Designing an antibody against a DUF6011 domain-containing protein

The antibody covers a varied surface on its target, a DUF6011 domain-containing protein from Actinomycetes: a short, largely hydrophobic helix, a helical stretch rich in acidic side chains, and a neighbouring strand and loop. All structures and outcomes here are computed, so each verdict describes the quality of a predicted interface and rests on no experiment.

The target sequence is: MQDTTNEQSRCLHCHRVLRSAKSIALGYGPTCARKIRNAAVDTADYATHQIASARELIEDGAIVPLRSVVFIAVSTDGTETYKTAPTACSCPAGVKGSRCYHQLAARMLLAA

The starting antibody variable domains are: VH: QVQLQESGPGLVKPSQTLSLTCSFSGFSSLTFPRLVGWIRQPSGKGLEWLAYIVYNDRTWYNPSLKSRLTISKDTSKNQVSLKITSVTAADTAVYFCARVLVNYILYWGQGTLVTVSS VL: DIQMTQSTSSLSASVGDRVTITCRASQRIDDELAWYQQKPGKAVKLLIYYADNLKSGVPSRFSGSGSGTDYTLTISSLQQEDFATYFCQQDYDDRMTFGQGTKLEIK

This is the structural model for those sequences.
Amino acid sequence: MQDTTNEQSRCLHCHRVLRSAKSIALGYGPTCARKIRNAAVDTADYATHQIASARELIEDGAIVPLRSVVFIAVSTDGTETYKTAPTACSCPAGVKGSRCYHQLAARMLLAA
Amino acid sequence: QVQLQESGPGLVKPSQTLSLTCSFSGFSSLTFPRLVGWIRQPSGKGLEWLAYIVYNDRTWYNPSLKSRLTISKDTSKNQVSLKITSVTAADTAVYFCARVLVNYILYWGQGTLVTVSS
Amino acid sequence: DIQMTQSTSSLSASVGDRVTITCRASQRIDDELAWYQQKPGKAVKLLIYYADNLKSGVPSRFSGSGSGTDYTLTISSLQQEDFATYFCQQDYDDRMTFGQGTKLEIK
């Protein structure tokens, strides 16, 4: 059977081809997803719900690399995108200088 | 917030094609759910997964129903659809659409009852 | 297919009780196990993912444990609103399967 798409889905971390529905939707293979999930990140300054939101953002495939330490993250309602990095984010909280869960998600992805 | 709403015919006669639609609110084409599934629950019975569709239009089907199922999406309408051909009374169930993540279902629709009866 | 078995179909308990609900997989599933709450007239709600991770917004009285083939959901102090059916679900492969459900009845 010929693959009619011109692009194979590849892991955003290790770049190997992804074949399962779950891995394609996530953007990471099982090994890389486990590394991200288990990455050591300081969460002391985050509430439990922010930690959960950061993990959900990653698991939704709603945060993807743009360049260097910068990612594009999608807002909770899906209507906006933000540029986010470990220490800065263009979301409303980030513009005010507050820590946001998008920054935490970026930290989690980079620690893996 | 993300909401999922199923719509369907309510009643379908045996041998016809059952068509279901799931509508997603709060999404744009950039953010359409990356993995959507359909699950059903016959009355008083367990849940049965039917199909997945991923953002790049690849599909997976429950092998026990594979020849009868078609899942598709229309991102411009924020919709995912499921068709089941040649229905029988065994297809009577509440049908749910779902936003699926790697290891769990994040959001379930409210469910729509479809009855297959003469 | 990976079969998920909840050996108890119905369970009665009082407010304040500690309740456990069990789920067994027909093969090892690497902790890729979720727990859901289903109430009549309400959307199905995710409680626990990866066997022991509490979903955000779920009360801390809920917890999950287990490994390999044997998993449990625990409610540490049962509340009136916890009357529901609970089911487990494996997502170890792309062929998602569910336990039959355990109906929790509050005395």

Numbering runs sequentially along each chain. Antibody residues are marked heavy or light, and all others belong to the target. Each trial is compared with the parent sequence, the best design up to that point.

What comes of heavy Leu101Phe with light Asp91His, when the CDR-H3 leucine rests on target Glu59 and Asp60 and the CDR-L3 aspartate's backbone hydrogen-bonds to Lys22? The pair is predicted to be damaging. The antibody can no longer be placed reliably on the target, so contacts offer no explanation. Either new ring might be too bulky for its site.

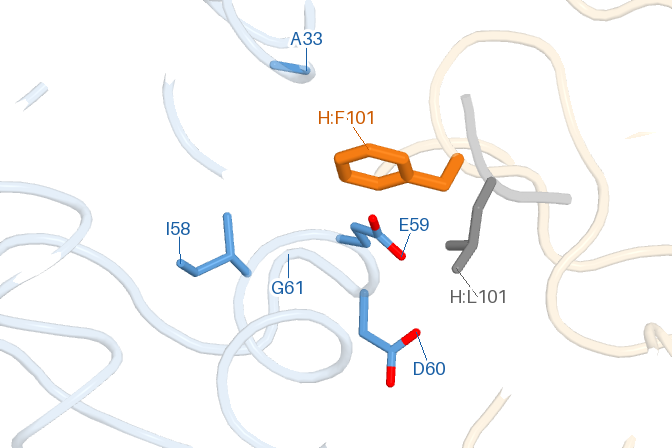
Heavy Leu101Phe near target Glu59 and Asp60, with the old side chain gray, the new one orange and target residues blue. Dashes in these pictures mark polar contacts in a single prediction; some don't hold up in repeat predictions, and the text doesn't count them.

How does heavy Phe27Met fare with light Asn53Trp, given that the CDR-H1 phenylalanine only grazes target Asp77 and the CDR-L2 asparagine has no lasting contact? This trial is predicted to be strongly advantageous and becomes the parent sequence. Light Trp53 lies against Arg37 and Arg55, while heavy Met27 has no steady partner. The backbone of light Ser56 gains a hydrogen bond to Glu56, and heavy Tyr52 leaves Ala21. An indole ring stacks well with arginine, which is a plausible reason, although neither substitution is tested alone.

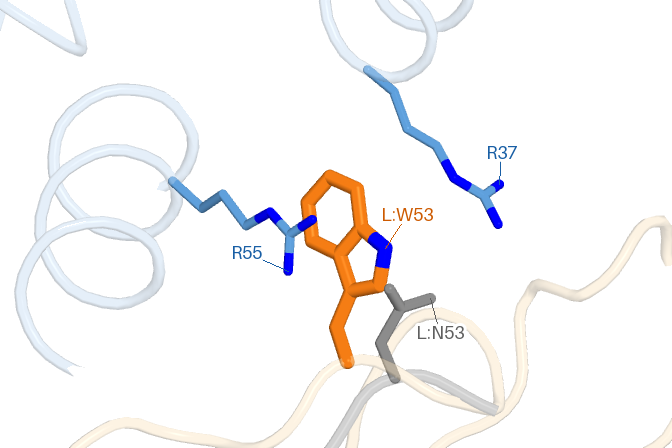
Light Asn53Trp with target Arg37 and Arg55.

What does heavy Trp60Gln do in CDR-H2, where the tryptophan covers target Ser20, Ala21 and Ile24? It is predicted to be tolerated, with no clear change, and is not kept. The glutamine just brushes Ala21, but other contacts shift: heavy Arg58, for example, leaves Ile24 and hydrogen-bonds to the Arg19 backbone. Such rearrangement may offset the missing ring.

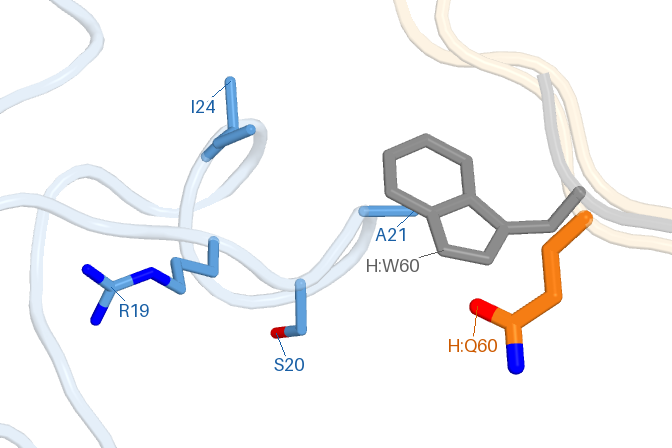
Heavy Trp60Gln beside target Ser20, Ala21 and Ile24.

What about heavy Leu106Arg with light Tyr49His/Tyr92Val? Heavy Leu106 in CDR-H3 has no stable contact, light Tyr49 in the framework skims target Ala52, Arg55, Glu56 and Glu59, and the backbone of light Tyr92 hydrogen-bonds to Lys22. The combination is predicted to be advantageous, and all three substitutions are carried forward. Heavy Arg106 forms a salt bridge with Glu56, light His49 grazes Glu59, and light Val92 keeps the backbone bond. Pairing a positive charge with the acidic helix probably helps, though several neighbouring contacts also move and the credit cannot be divided.

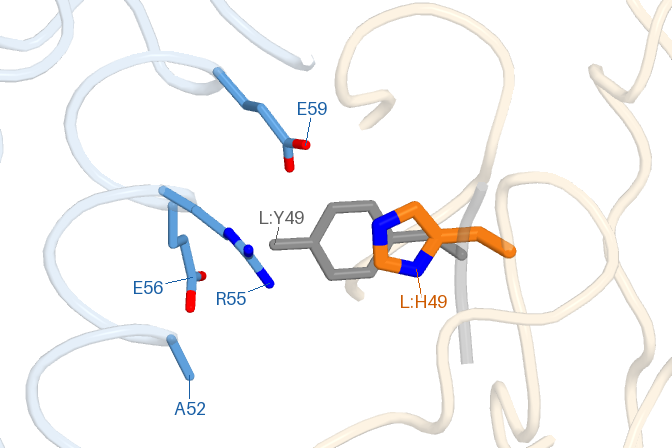
Light Tyr49His with target Ala52, Arg55, Glu56 and Glu59.

How does the design respond to heavy Ser28Leu, at a CDR-H1 serine that hydrogen-bonds to the backbone of target Gly78? The substitution is predicted to be tolerated, and the parent sequence stays as it is. The leucine leans on Gly78 and Thr79, and heavy Leu30 reaches Glu80. New packing seems to replace the hydrogen bond in a roughly even trade.

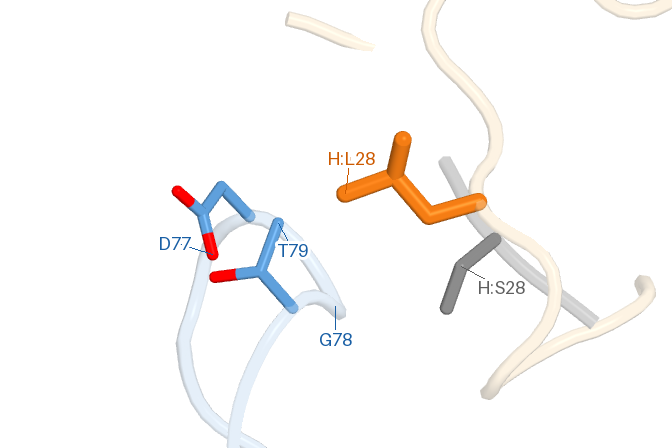
Heavy Ser28Leu near target Asp77, Gly78 and Thr79.

What follows from heavy Thr31Leu/Asn103Tyr, where the threonine touches target Gly78 and the asparagine touches Lys22? Together they are predicted to be damaging. Both contacts persist and heavy Leu31 adds Val74, while elsewhere light His49 gains a hydrogen bond to Glu59 and heavy Tyr55 loses Ala25. These mixed changes do not clearly explain the decline.

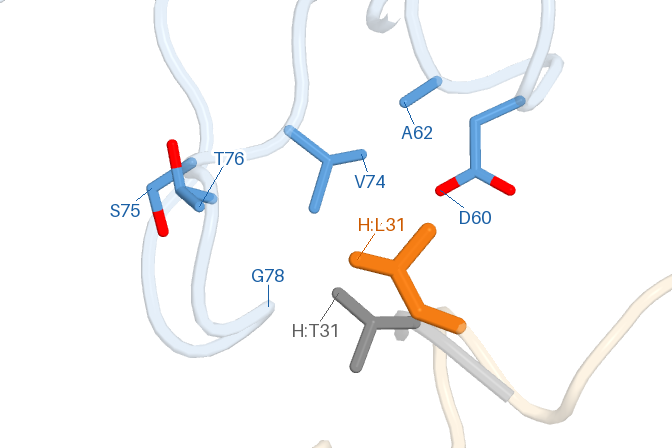
Heavy Thr31Leu with target Val74 and Gly78.

What is the effect of light Ser56Leu, at a CDR-L2 serine that now scarcely reaches target Ala52? It is predicted to be advantageous and joins the parent sequence. The leucine settles against target His49 and Ala52. As the only substitution, it earns the credit, most likely because a longer nonpolar side chain covers helix surface that serine leaves exposed.

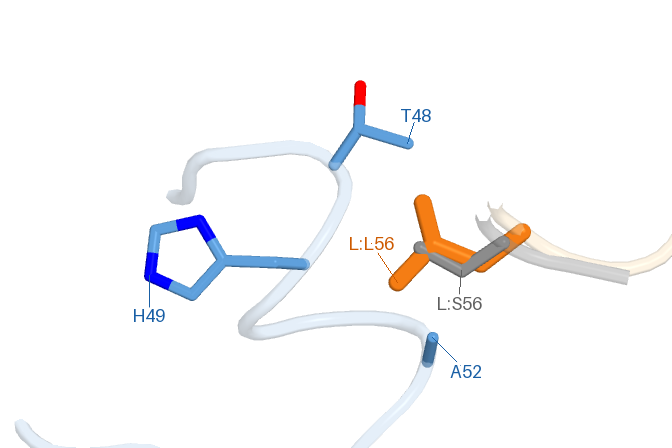
Light Ser56Leu beside target Thr48, His49 and Ala52.

How does heavy Thr31Ile/Arg99Leu/Val102Ile turn out? The threonine touches target Gly78, the arginine forms a salt bridge with Asp60, and the valine sits against Leu26 and Glu59. This set is predicted to be strongly damaging. Heavy Leu99 has no steady contact, heavy Ile31 moves to Val74, and heavy Ile102 keeps the valine's partners. Losing the salt bridge is a likely cost, even though heavy Arg106 picks up Asp60, but heavy Leu30 also slips off Gly78 and Thr79.

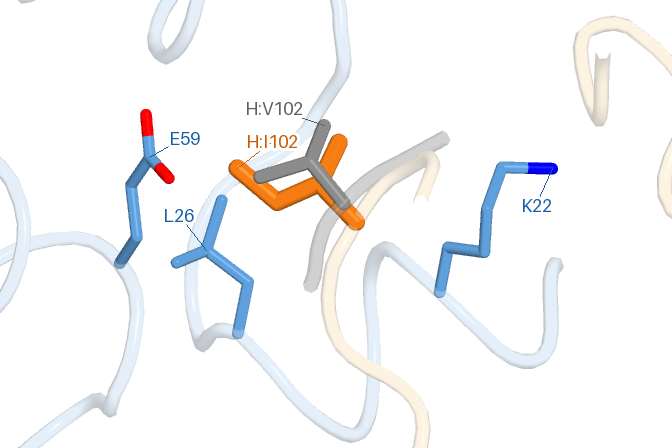
Heavy Val102Ile with target Lys22, Leu26 and Glu59.

What happens with heavy Leu30Ile, when the leucine lies along target Gly78, Thr79 and Glu80? This swap is predicted to be tolerated, and it is not adopted. The isoleucine meets Val74 and Thr81 instead, apparently exchanging contact with the loop for comparable contact with the strands.

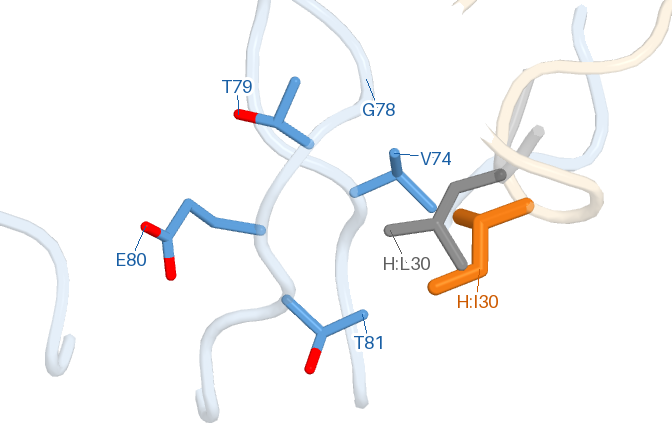
Heavy Leu30Ile among target Val74, Gly78, Thr79, Glu80 and Thr81.

And light Asp94Ser, at a CDR-L3 aspartate that presses on target Ser20 and Ala21 and hydrogen-bonds to the Ala21 backbone? The serine is predicted to be damaging. It preserves the hydrogen bond but gives up the packing, which suggests that the bond alone is insufficient. Aspartate's negative charge may also suit the start of this helix, where backbone amides are exposed.

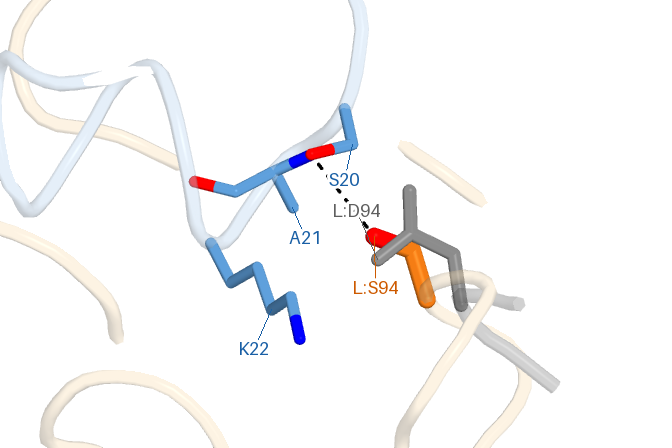
Light Asp94Ser near target Ser20, Ala21 and Lys22.

Where does heavy Leu30Val with light Tyr50Asn lead, given that the leucine covers target Gly78 through Glu80 and the CDR-L2 tyrosine lies against Arg37? The result is predicted to be damaging. Heavy Val30 touches only Val74, and light Asn50 hardly reaches Arg37 or Glu59. Since isoleucine at heavy position 30 leaves the same loop without penalty, the lost aromatic contact is a reasonable suspect, though the smaller valine may contribute.

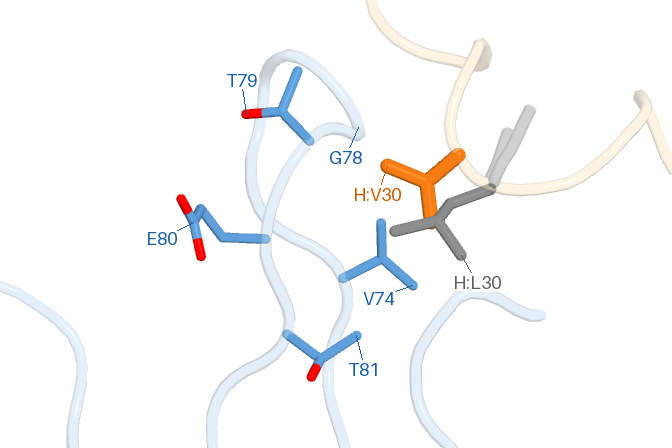
Heavy Leu30Val with target Val74, Gly78, Thr79 and Glu80.

What of heavy Arg34Trp/Leu35Ile with light Asp91Glu? The arginine hydrogen-bonds to the backbone of target Ala25 and touches Ala25 and Gly61, the leucine rests on Ala21 and Ala25, and the aspartate's backbone bonds to Lys22. The three together are predicted to be strongly damaging. No dependable arrangement of the complex emerges, leaving the cause open. Tryptophan may be unable to reproduce the arginine's reach and hydrogen bonding.

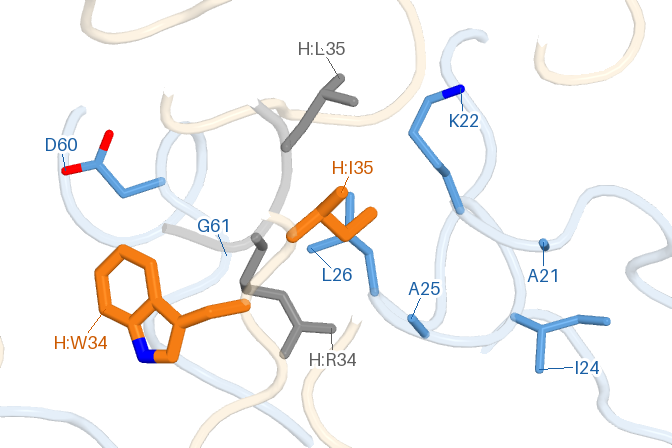
Heavy Arg34Trp/Leu35Ile near target Ala21, Ala25 and Gly61.

What does heavy Val102Lys bring to CDR-H3, where the valine contacts target Leu26 and Glu59? On its own, it is predicted to be strongly damaging. The lysine keeps Leu26 but loses Glu59, forming no salt bridge with it, and light Val92 loses its backbone bond to Lys22. The site probably suits a compact nonpolar group, and a positive charge may sit poorly near target Lys22.

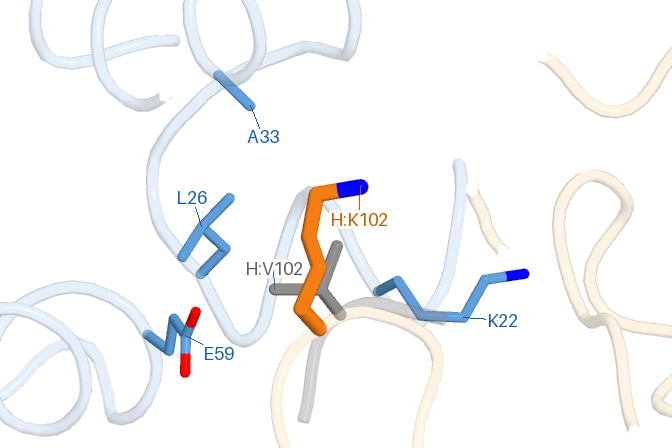
Heavy Val102Lys beside target Lys22, Leu26 and Glu59.

How does heavy Tyr55Phe/Arg58Asn/Leu101Ile compare with the parent sequence? The tyrosine covers target Ile24 and Ala25, the arginine pairs with Asp3 and touches Ile24, and the leucine spans Glu56, Glu59 and Asp60. This trial is predicted to be strongly damaging. Heavy Phe55 retains the ring's contacts, but heavy Asn58 disengages and heavy Ile101 holds only Glu59. Either loss could be responsible, and new salt bridges from heavy Arg106 to Glu59 and Asp60 evidently do not compensate.

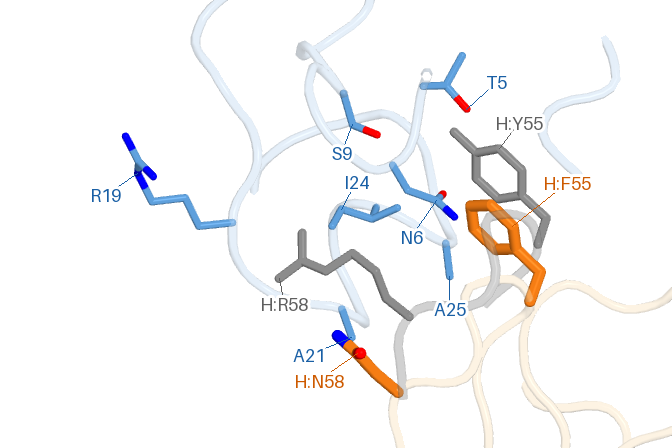
Heavy Tyr55Phe/Arg58Asn with target Ser9, Arg19, Ile24 and Ala25.

What if heavy Leu101Gly accompanies light Val92Tyr, replacing the leucine over target Glu56, Glu59 and Asp60 and the valine whose backbone bonds to Lys22? The pairing is predicted to be strongly damaging. Heavy Gly101 has only a faint contact with Glu59, as does light Tyr92 with Lys22. Glycine probably leaves a gap and loosens CDR-H3, although the restored tyrosine may share the blame.

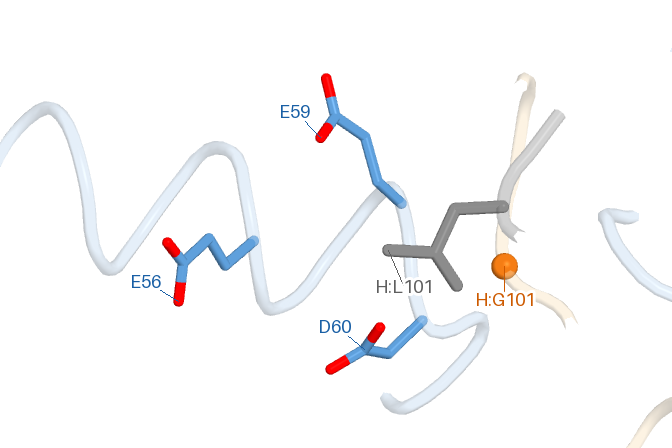
Heavy Leu101Gly near target Glu56, Glu59 and Asp60.

What results from heavy Leu30Glu/Thr31Ile, where both old residues touch target Gly78 and the leucine extends to Thr79 and Glu80? These substitutions are predicted to be damaging. Heavy Ile31 stays on Gly78, while heavy Glu30 finds no lasting partner. Repulsion from Asp77 and Glu80 is plausible, but the isoleucine's part is not separated out.

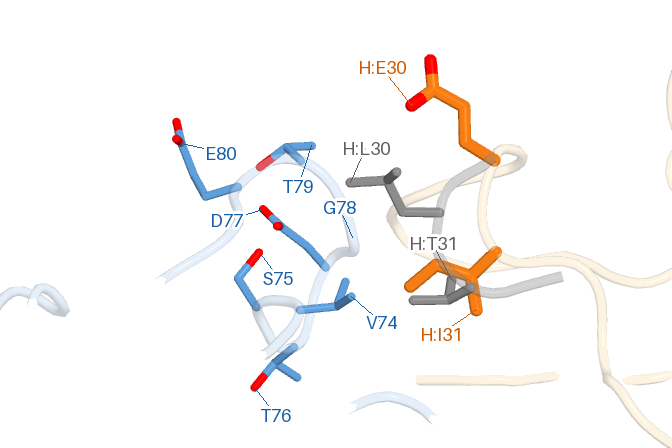
Heavy Leu30Glu/Thr31Ile along target Val74 through Glu80.

How does light Trp53Asn/Leu56Ser/Val92Tyr play out? The tryptophan lies on target Arg37 and Arg55, the leucine on His49 and Ala52, and the valine's backbone bonds to Lys22. Returning all three to their starting residues is predicted to be strongly damaging. Light Asn53 and light Tyr92 make no steady contact, and light Ser56 merely grazes Ala52. This fits the earlier signs that CDR-L2 packing matters.

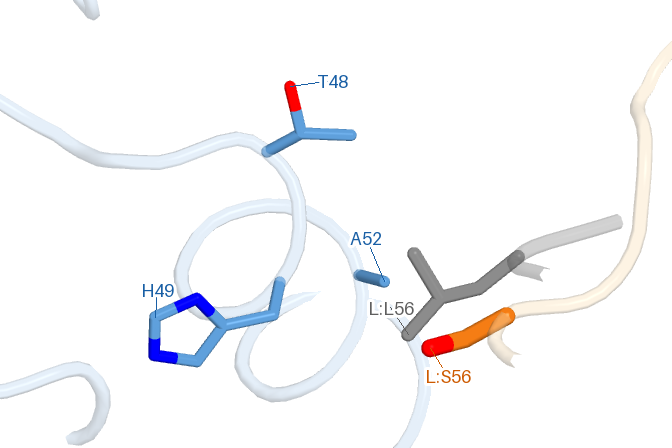
Light Leu56Ser with target Thr48, His49 and Ala52.

What comes of heavy Tyr104Lys with light Asp94Asn? The tyrosine both touches and hydrogen-bonds to target Glu59, and the aspartate rests on Ser20 and Ala21 while bonding to the Ala21 backbone. The two are predicted to be strongly damaging. Heavy Lys104 forms a salt bridge with Glu59 and light Asn94 keeps the hydrogen bond, yet both lose their packing, and heavy Leu30 and heavy Tyr55 shed contacts too. Polar links seem a poor replacement for close fit here.

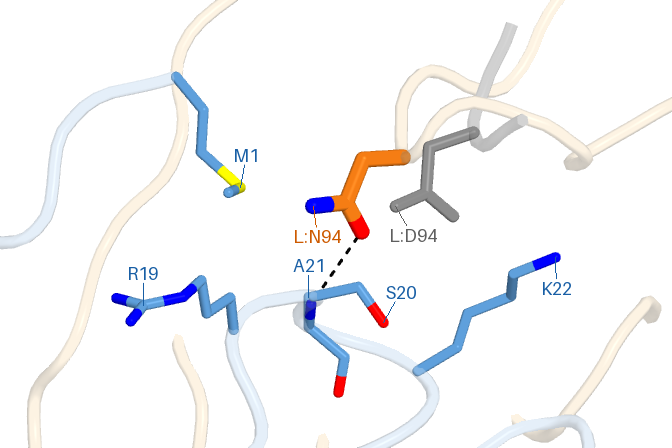
Light Asp94Asn beside target Ser20, Ala21 and Lys22.

The best design overall is the parent sequence established by light Ser56Leu. It carries heavy Phe27Met/Leu106Arg and light Tyr49His/Asn53Trp/Ser56Leu/Tyr92Val, which together are predicted to be strongly advantageous over the start, with a confidently modelled interface.

Its sequence is: VH: QVQLQESGPGLVKPSQTLSLTCSFSGMSSLTFPRLVGWIRQPSGKGLEWLAYIVYNDRTWYNPSLKSRLTISKDTSKNQVSLKITSVTAADTAVYFCARVLVNYIRYWGQGTLVTVSS VL: DIQMTQSTSSLSASVGDRVTITCRASQRIDDELAWYQQKPGKAVKLLIHYADWLKLGVPSRFSGSGSGTDYTLTISSLQQEDFATYFCQQDVDDRMTFGQGTKLEIK

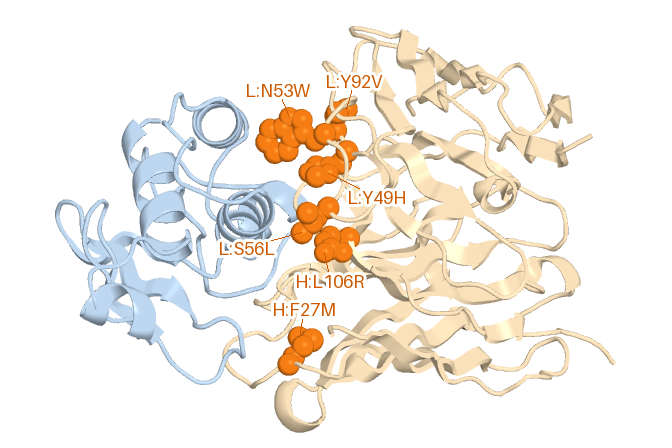
The whole final complex, with the target pale blue, the antibody pale orange and side chains that differ from the start as orange spheres.

What does this target want from a binder? Along the acidic helix, the predictions favor arginines at heavy 99 and 106, paired with target Asp60 and Glu56, beside the close-fitting side chains of heavy Leu101, heavy Val102 and heavy Tyr104. In CDR-L2 they favor aromatic rings at light 50 and 53 against target Arg37, with the tryptophan also reaching Arg55, and a leucine at light 56 over target His49 and Ala52.

Around the short hydrophobic helix, the favored design keeps the backbone-directed hydrogen bonds and packing of heavy Arg34 and light Asp94, supported by heavy Leu35, heavy Tyr55 and heavy Arg58, while the backbone at light 91 and 92 holds target Lys22. There is some freedom at heavy 28, 30 and 60, which accept leucine, isoleucine and glutamine respectively.

The predictions argue most directly against lysine at heavy 102 and serine at light 94. With less certainty, because the substitutions come in groups, they also disfavor removing the interface arginines, replacing heavy Leu101 or heavy Tyr104, enlarging heavy Thr31, and placing an acid at heavy 30.